# Side-chain replacements in a minibinder against an F5/8 type C domain-containing protein

The target is an F5/8 type C domain-containing protein from the Terrabacteria group, and the sequence studied may represent a single domain of it. Its binding site spans strands and loops that mix charged side chains, mostly acidic, with nonpolar surfaces.

Target sequence: MRESQTAVLERGAILHDQLATEPFEVAWADQARWFVQFLTPDDAEVTITVQVSPDGLTWVDHEITPRVVVADGMTTVPVSDLGHWIRLVLRRTGGSNPPLTRIYLTLKE

Starting minibinder, 79 residues: HRTFQELLSDEEYERLHSLGKRRFEEAGYAADADELAEEALEKTEDFLADRREEMGLSDERYKLYAKAYVVWFAERIIQ

Here is the predicted structure of the unmutated complex.
């Protein structure tokens, strides 16, 4: 029987310019999937970058190409080859009203 | 909560403080970096107070989490 977990890493955070989720230890997991939900829509573009780390302190971009989306609705990013620590970085460009943002991380062994 | 005083030597505490302080200095807050690093340490200790037992963290893993989270809290304060 394989382990799984769902974590809500941001319940409702205002995405001003940039937001990084808390460092999350994932050494036990094989697969992850991020969900980013914009609870209040905005016409901004948001660049979603997955980052990984060996120690939770020093971060590099994961090989996945950053995803660019409009700050509206929900989007998802699957990730394999997770490393020991993972986080998501959102960078906002444009828009009128910084969106209220919710972020989930799902993990499977 | 007294977890930092119970688990960290003075040297280990100073290393955590330096991690937070460096992040504030890099962001342009050098004049207030000591005070801001203390804030980040307080938030880190409060955040981890229940999680040590809930997650079953050993003392060594608690120290790893403290390093990762003090930097994260510093970045959130900078926002």
């Amino acid at each position: 029987m394989r382990e799984s977990q769902t974590a809500v890493l941001e319940r409702g955070a205002i995405l001003h310019d940039q937001l990084a989720t808390e460092p999350f230890e994932v050494a036990w997991a094989d697969q992850a999937r991020w969900f980013v939900q914009f609870l209040t829509p905005d016409d901004a573009e948001v660049t979603i970058t997955v980052q990984v780390s060996p120690d939770g302190l020093t971060w590099v971009d994961h090989e996945i190409t950053p995803r660019v989306v409009v700050a509206d609705g929900m989007t998802t990013v699957p990730v394999s080859d997770l490393g020991h620590w993972i986080r998501l970085v959102l960078r906002r460009t444009g828009g009128s009203n910084p969106p209220l943002t919710r972020i989930y991380l799902t993990l499977k062994e | 909560h007294r977890t930092f005083q119970e688990l960290l030597s003075d040297e280990e505490y100073e290393r955590l403080h330096s991690l937070g302080k460096r992040r504030f200095e890099e962001a342009g807050y050098a004049a207030d970096a000591d005070e801001l690093a203390e804030e980040a340490l307080e938030k880190t200790e409060d955040f981890l107070a229940d999680r040590r037992e809930e997650m079953g963290l050993s003392d060594e893993r608690y120290k790893l989490y403290a390093k990762a989270y003090v930097v994260w809290f510093a970045e959130r304060i900078i926002q």

The starting binder engages the target through helix 3. Binder residues Arg61, Glu75 and Arg76 form salt bridges with target Glu25, Arg87 and Glu10, respectively, while the intervening stretch lies against target Thr21 to Pro23, Gly56, Leu57 and Trp85. All structures and binding outcomes described here are computed rather than measured. Each candidate is made from, and compared with, the baseline, meaning the best design up to that point.

## Phe73Gln

The Phe73Gln variant shows better predicted binding and becomes the baseline. Neither side chain at this helix 3 position holds a steady target contact, so the effect is probably indirect. Binder Arg51 gains a hydrogen bond to the backbone of target Val8, and binder Met55 meets target Phe24. Binder Tyr65 shifts its hydrogen bond to the backbone of target Glu25, while binder Lys67 leaves target Leu57.

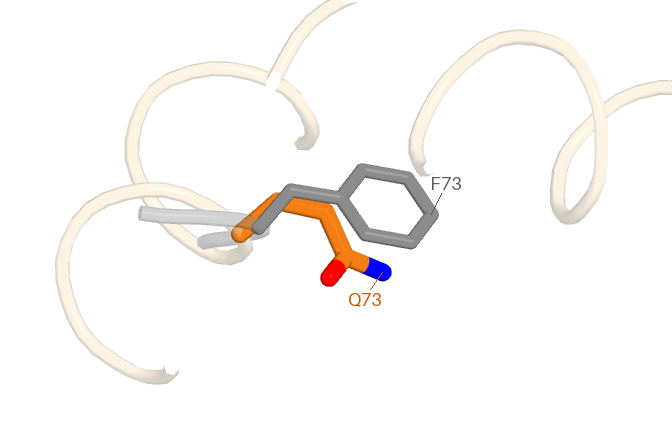
Phe73Gln, with the old side chain in gray and the new in orange; target residues, blue in other close-ups, are too distant to appear. These views use one predicted model apiece and draw its polar contacts as dashes; only those that persist from model to model count as bonds in the text.

## Leu64Val

Leu64Val is expected to weaken the complex. On helix 3, leucine only grazes target Trp85, whereas valine rests against it, so the contacts do not explain the loss. One possibility is that β-branched valine suits the helix less well.

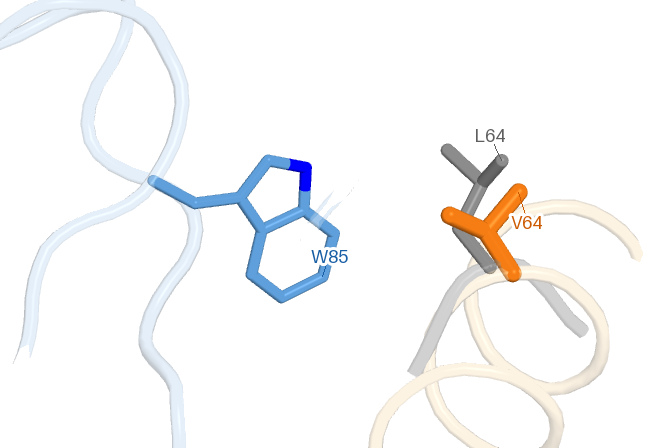
Leu64Val beside target Trp85.

## Ala68Asn

Ala68Asn brings a large predicted loss of affinity. The alanine methyl on helix 3 nestles among target Pro23, Gly56 and Trp85. Asparagine exchanges Trp85 for target Leu57 and hydrogen-bonds to the backbone of target Asp55, while binder Tyr65 loses its bond to the backbone of target Glu25. A larger, polar group seems to fit this space poorly.

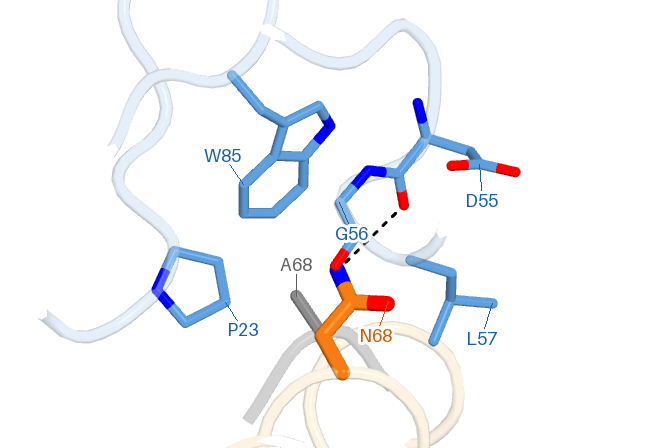
Ala68Asn among target Pro23, Asp55, Gly56, Leu57 and Trp85.

## Arg51Lys

The affinity of Arg51Lys is estimated to be lower than that of the baseline. From helix 2, arginine reaches the target's Val8 backbone, Glu22 carboxylate and Phe24 ring. Lysine retains only the Glu22 salt bridge, and contacts elsewhere rearrange. Positive charge alone therefore appears unable to replace the flat guanidinium group, which can donate hydrogen bonds in several directions.

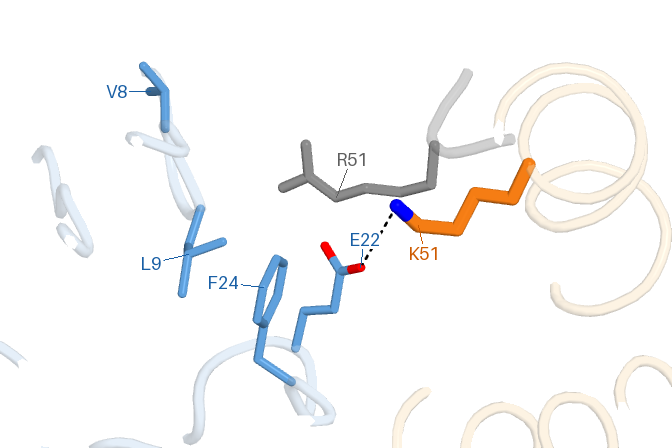
Arg51Lys with target Val8, Leu9, Glu22 and Phe24.

## Arg51Phe

Against the baseline, Arg51Phe ranks far lower for predicted binding. The ring preserves packing against target Phe24 but can form neither the hydrogen bond to target Val8 nor the salt bridge with target Glu22. Binder Tyr69 also loses its bond to that glutamate, which may leave the carboxylate short of polar partners.

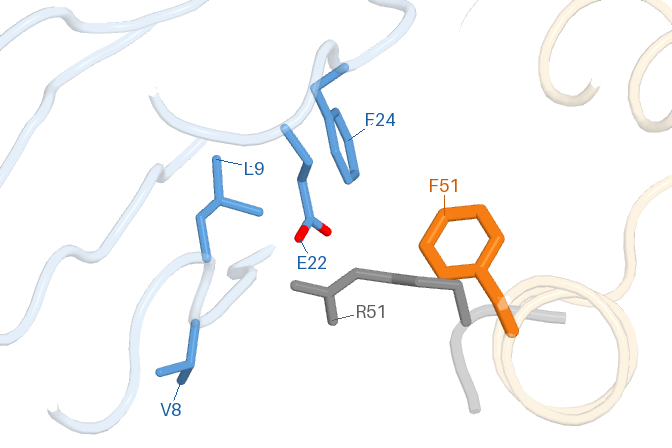
Arg51Phe with target Val8, Leu9, Glu22 and Phe24.

## Leu19Ala

In the model, Leu19Ala seems to hurt binding. Neither residue at this helix 1 position steadily touches the target, and the interface elsewhere only gains contacts, which leaves the result unexplained. Shortening the leucine may loosen the binder's own packing.

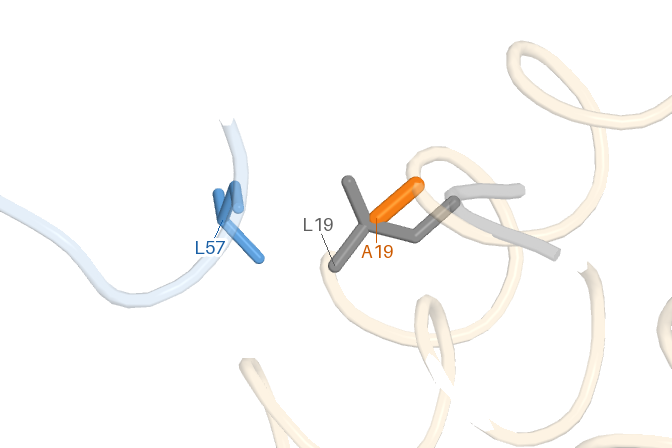
Leu19Ala with target Leu57.

## Tyr69His

The Tyr69His variant shows better computed binding and is carried forward. Histidine on helix 3 still lies against target Glu22 and Pro23, although it lacks tyrosine's hydrogen bonds to the Glu22 side chain and Pro23 backbone. Binder Phe47 now touches target Glu22, but it does so in some poorer candidates too. The smaller ring may simply fit more easily.

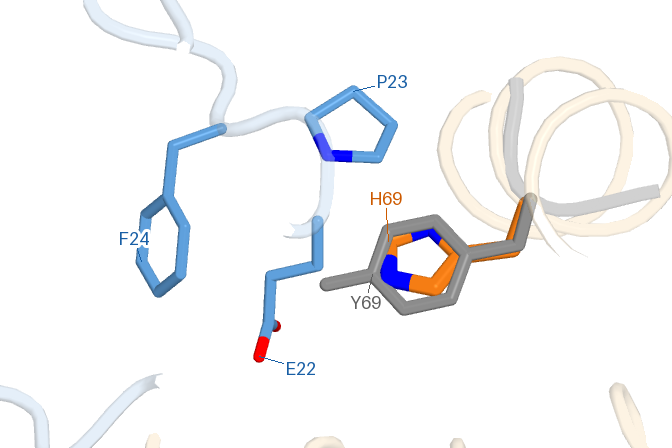
Tyr69His beside target Glu22, Pro23 and Phe24.

## Arg51Ala

Arg51Ala is expected to weaken the complex greatly. Alanine makes no lasting target contact, forfeiting the hydrogen bond to the target's Val8 backbone and the salt bridge with its Glu22. Binder Arg76 also parts from target Glu10. A methyl group apparently has neither the reach nor the polarity for this site.

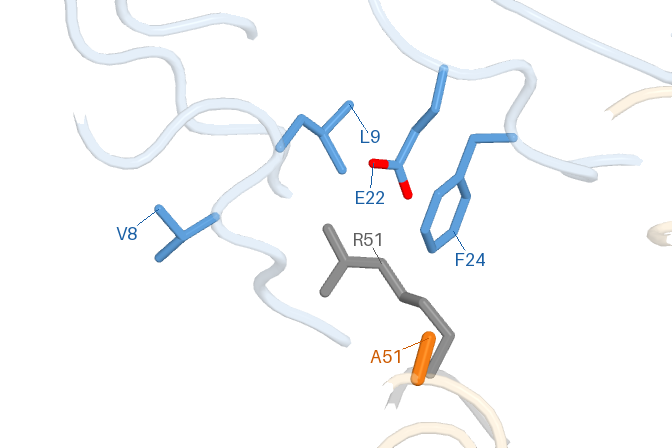
Arg51Ala with target Val8, Leu9, Glu22 and Phe24.

## Tyr65Gln

Tyr65Gln leads to a large loss of predicted affinity. On helix 3, tyrosine lies against target Phe24, Glu25 and Trp85 and hydrogen-bonds to the Glu25 backbone. Glutamine keeps the Trp85 contact and bonds to the Glu25 side chain, but the remaining packing disappears. A flexible amide seems a poor substitute for the broad ring.

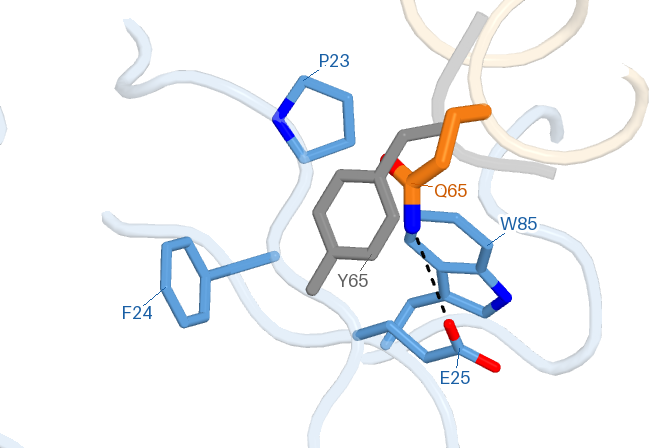
Tyr65Gln among target Pro23, Phe24, Glu25 and Trp85.

## Met55His

The estimated affinity of Met55His falls below that of the baseline. Both side chains reach from helix 2 to target Phe24, and histidine adds a hydrogen bond to target Gln5, so the contacts alone do not account for the decline. Flexible, nonpolar methionine may conform better to the aromatic surface.

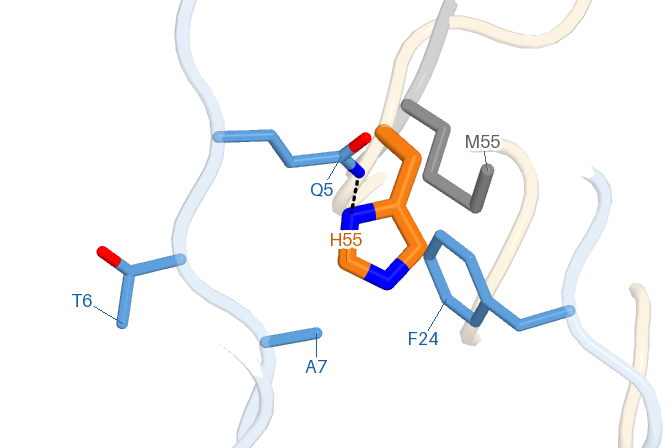
Met55His near target Gln5, Thr6, Ala7 and Phe24.

## Trp72Arg

Compared with the baseline, Trp72Arg places far lower for modelled binding. The indole on helix 3 covers target Thr21, Glu22 and Pro23 and hydrogen-bonds to the backbone of target Ala20 and Thr21. Arginine keeps the other contacts but loses Thr21 entirely. The salt bridges of binder Glu75 and Arg76 also vanish, as does the bond from binder Arg51 to target Val8, suggesting that the rigid indole helps seat the wider interface.

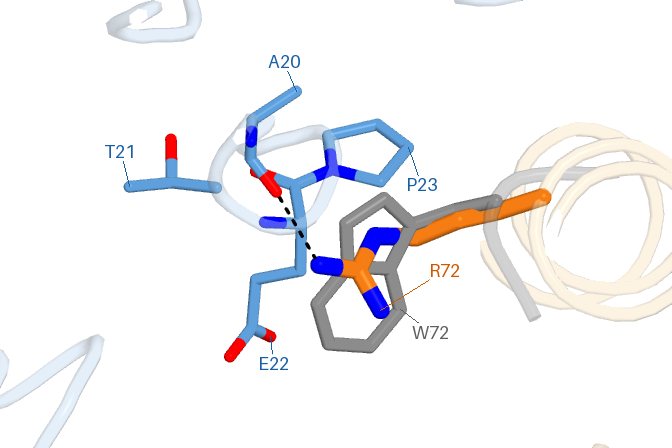
Trp72Arg along target Ala20, Thr21, Glu22 and Pro23.

## Tyr65Gly

Tyr65Gly appears to hurt predicted binding severely. Without the tyrosine side chain, the contacts with target Phe24 and Glu25 are gone and only a glancing approach to target Trp85 remains. This again points to the value of the ring, although glycine may also destabilize the helix.

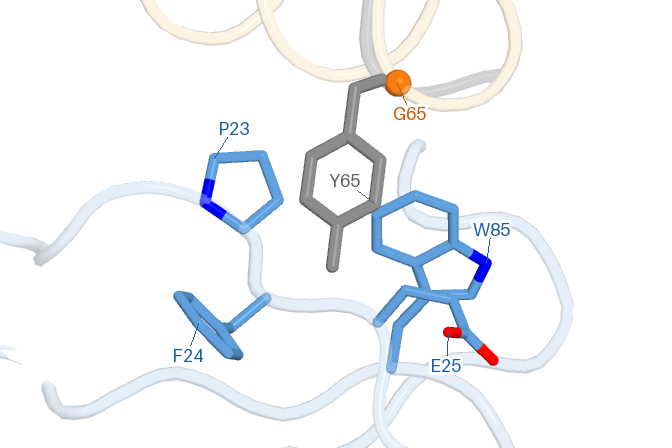
Tyr65Gly among target Pro23, Phe24, Glu25 and Trp85.

## Phe47Arg

The Phe47Arg variant shows better modelled binding and becomes the baseline. Phenylalanine on helix 2 merely leans against target Glu22. Arginine preserves that packing while adding a salt bridge to it and a hydrogen bond to the backbone of target Leu9. Binder His69 now bonds to target Glu22 as well. A cationic hydrogen-bond donor plausibly complements this acidic patch better than a nonpolar ring.

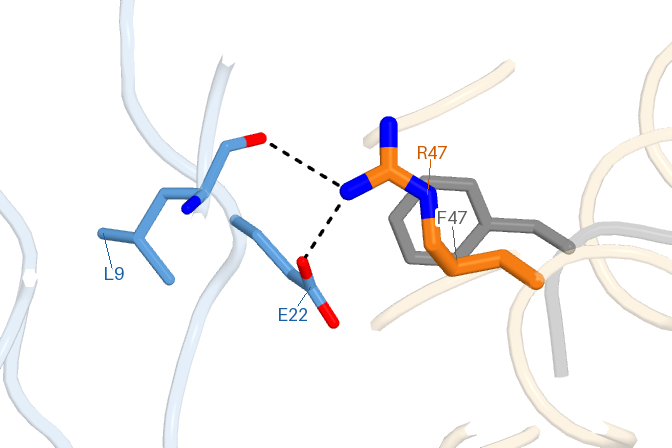
Phe47Arg beside target Leu9 and Glu22.

## Val71Leu

Val71Leu is expected to leave the strength of the complex essentially unchanged, and valine is retained. Either side chain on helix 3 rests against target Leu57, so the extra carbon seems to add little to this hydrophobic contact.

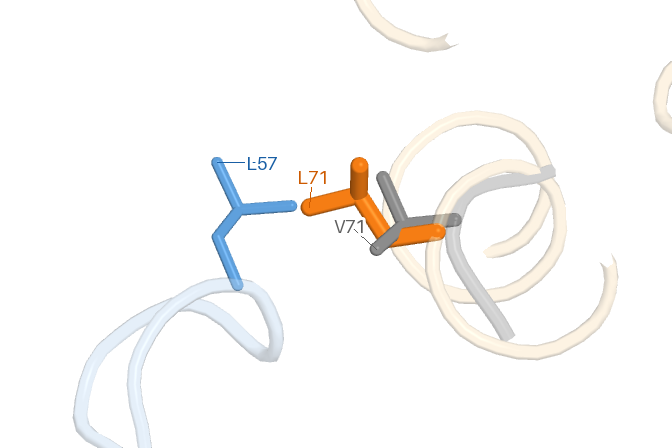
Val71Leu beside target Leu57.

## Arg51Val

Arg51Val gives a predicted loss of affinity. Valine only brushes target Glu22, giving up arginine's salt bridge there and its contacts with target Val8 and Phe24. Binder Arg47 takes over the hydrogen bond to the Val8 backbone. That may explain why the loss is milder than with alanine, although the two candidates have different baselines.

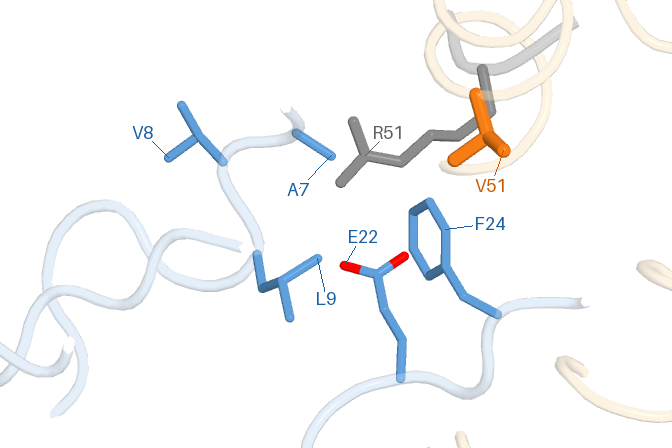
Arg51Val with target Ala7, Val8, Leu9, Glu22 and Phe24.

## Tyr65Gln in the Arg47 background

Set against the updated baseline, Tyr65Gln again ranks far lower for computed binding. Of tyrosine's contacts with target Phe24, Glu25 and Trp85, glutamine keeps only the last, and binder His69 slips off target Pro23. The arginine at binder position 47 apparently cannot compensate for the missing ring.

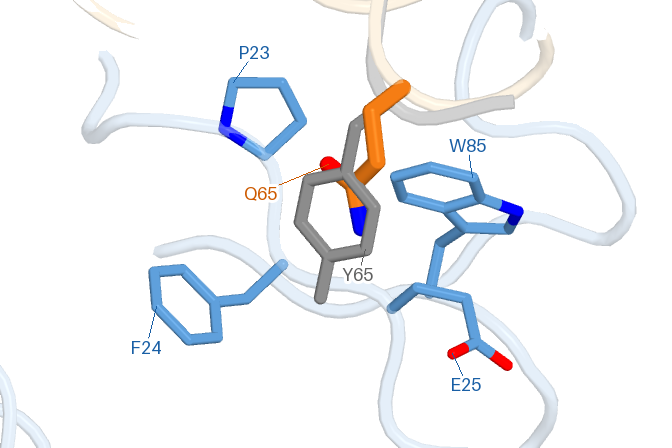
Tyr65Gln with target Pro23, Phe24, Glu25 and Trp85.

## His69Trp

The affinity of His69Trp is estimated to be below the baseline's. Tryptophan still lies against target Glu22 and Pro23 but trades histidine's hydrogen bond to Glu22 for one to the Pro23 backbone. Binder Arg47 also loses its packing against target Glu22. As with tyrosine, a larger ring may crowd this region.

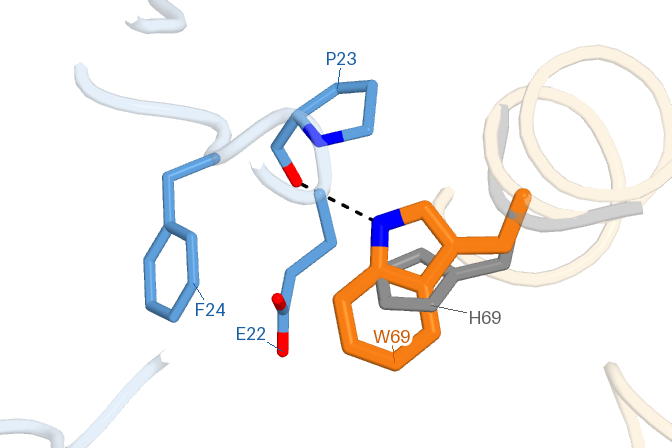
His69Trp beside target Glu22, Pro23 and Phe24.

## Leu64Phe

Leu64Phe seems neutral for predicted binding, and leucine stays. Both side chains only skim target Trp85, so the aromatic ring finds no substantial new contact at what appears to be the rim of the interface.

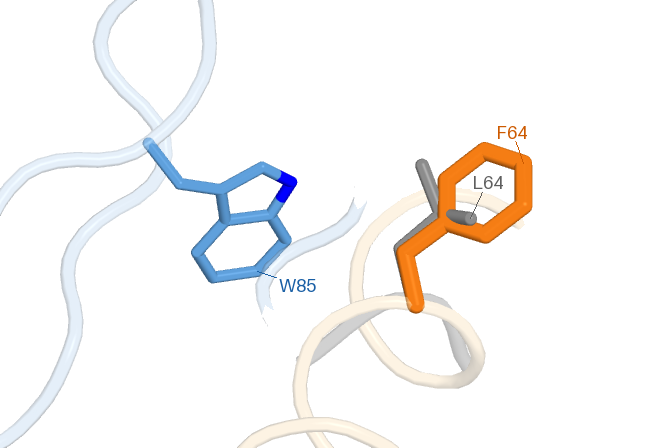
Leu64Phe beside target Trp85.

## Ala68Trp

The Ala68Trp variant shows far poorer predicted binding. This candidate cannot be placed reliably on the target, so its contacts are unknown. Since alanine fits against target Pro23, Gly56 and Trp85, and asparagine already fares badly, steric obstruction is the likely cause.

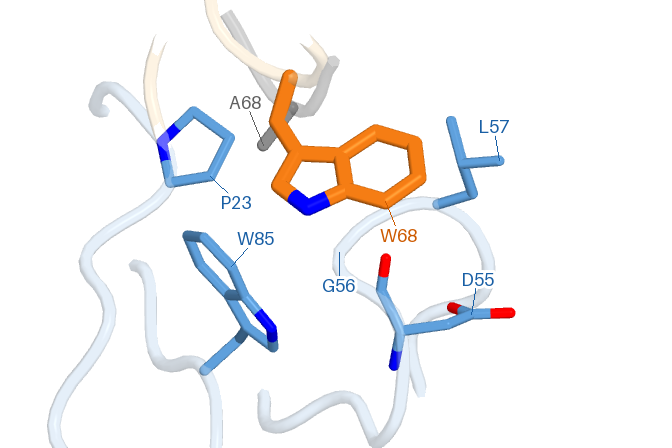
Ala68Trp with target Pro23, Asp55, Gly56, Leu57 and Trp85.

## Phe47Arg/Tyr69His/Phe73Gln

The best design overall is Phe47Arg/Tyr69His/Phe73Gln. It is predicted to bind far better than the starting minibinder, through a confidently modelled interface formed by helices 2 and 3.

Final sequence: HRTFQELLSDEEYERLHSLGKRRFEEAGYAADADELAEEALEKTEDRLADRREEMGLSDERYKLYAKAHVVWQAERIIQ

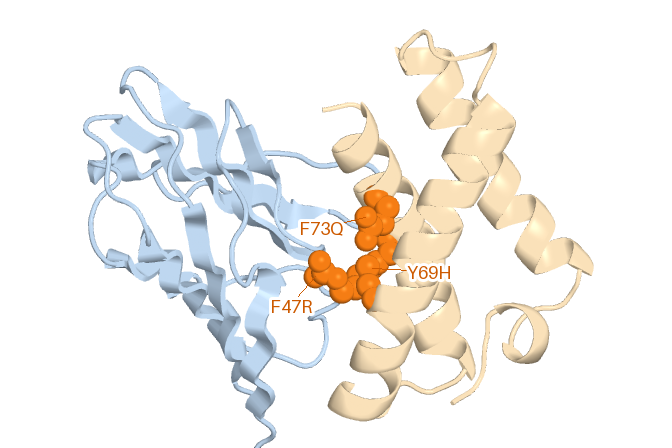
The final complex, with the target in pale blue, the binder in pale orange and the Phe47Arg/Tyr69His/Phe73Gln side chains as orange spheres.

## What the target wants from a binder

The predictions favor a binder that surrounds target Glu22 with polar partners and covers the neighboring loop with rings. On helix 2, this means arginines at positions 47 and 51, each pairing with that glutamate while bonding to strand backbone, and methionine at 55 against target Phe24. On helix 3, it means tyrosine at 65 and tryptophan at 72 for broad packing and backbone hydrogen bonds, a compact histidine at 69 and a small alanine at 68.

Binder Arg61, Glu75 and Arg76 supply flanking salt bridges, although no candidate tests their contribution. Valine or leucine serves at binder position 71, and leucine or phenylalanine at 64. Away from the interface, the predictions prefer glutamine to phenylalanine at 73 and leucine to alanine at 19.

The computed results argue against enlarging binder residues 68 or 69, removing the rings at 65 or 72, replacing Arg51 even with lysine, and placing valine at 64 or histidine at 55. An added hydrogen bond does not by itself improve predicted binding, which appears to depend on shape and polarity suiting the site together.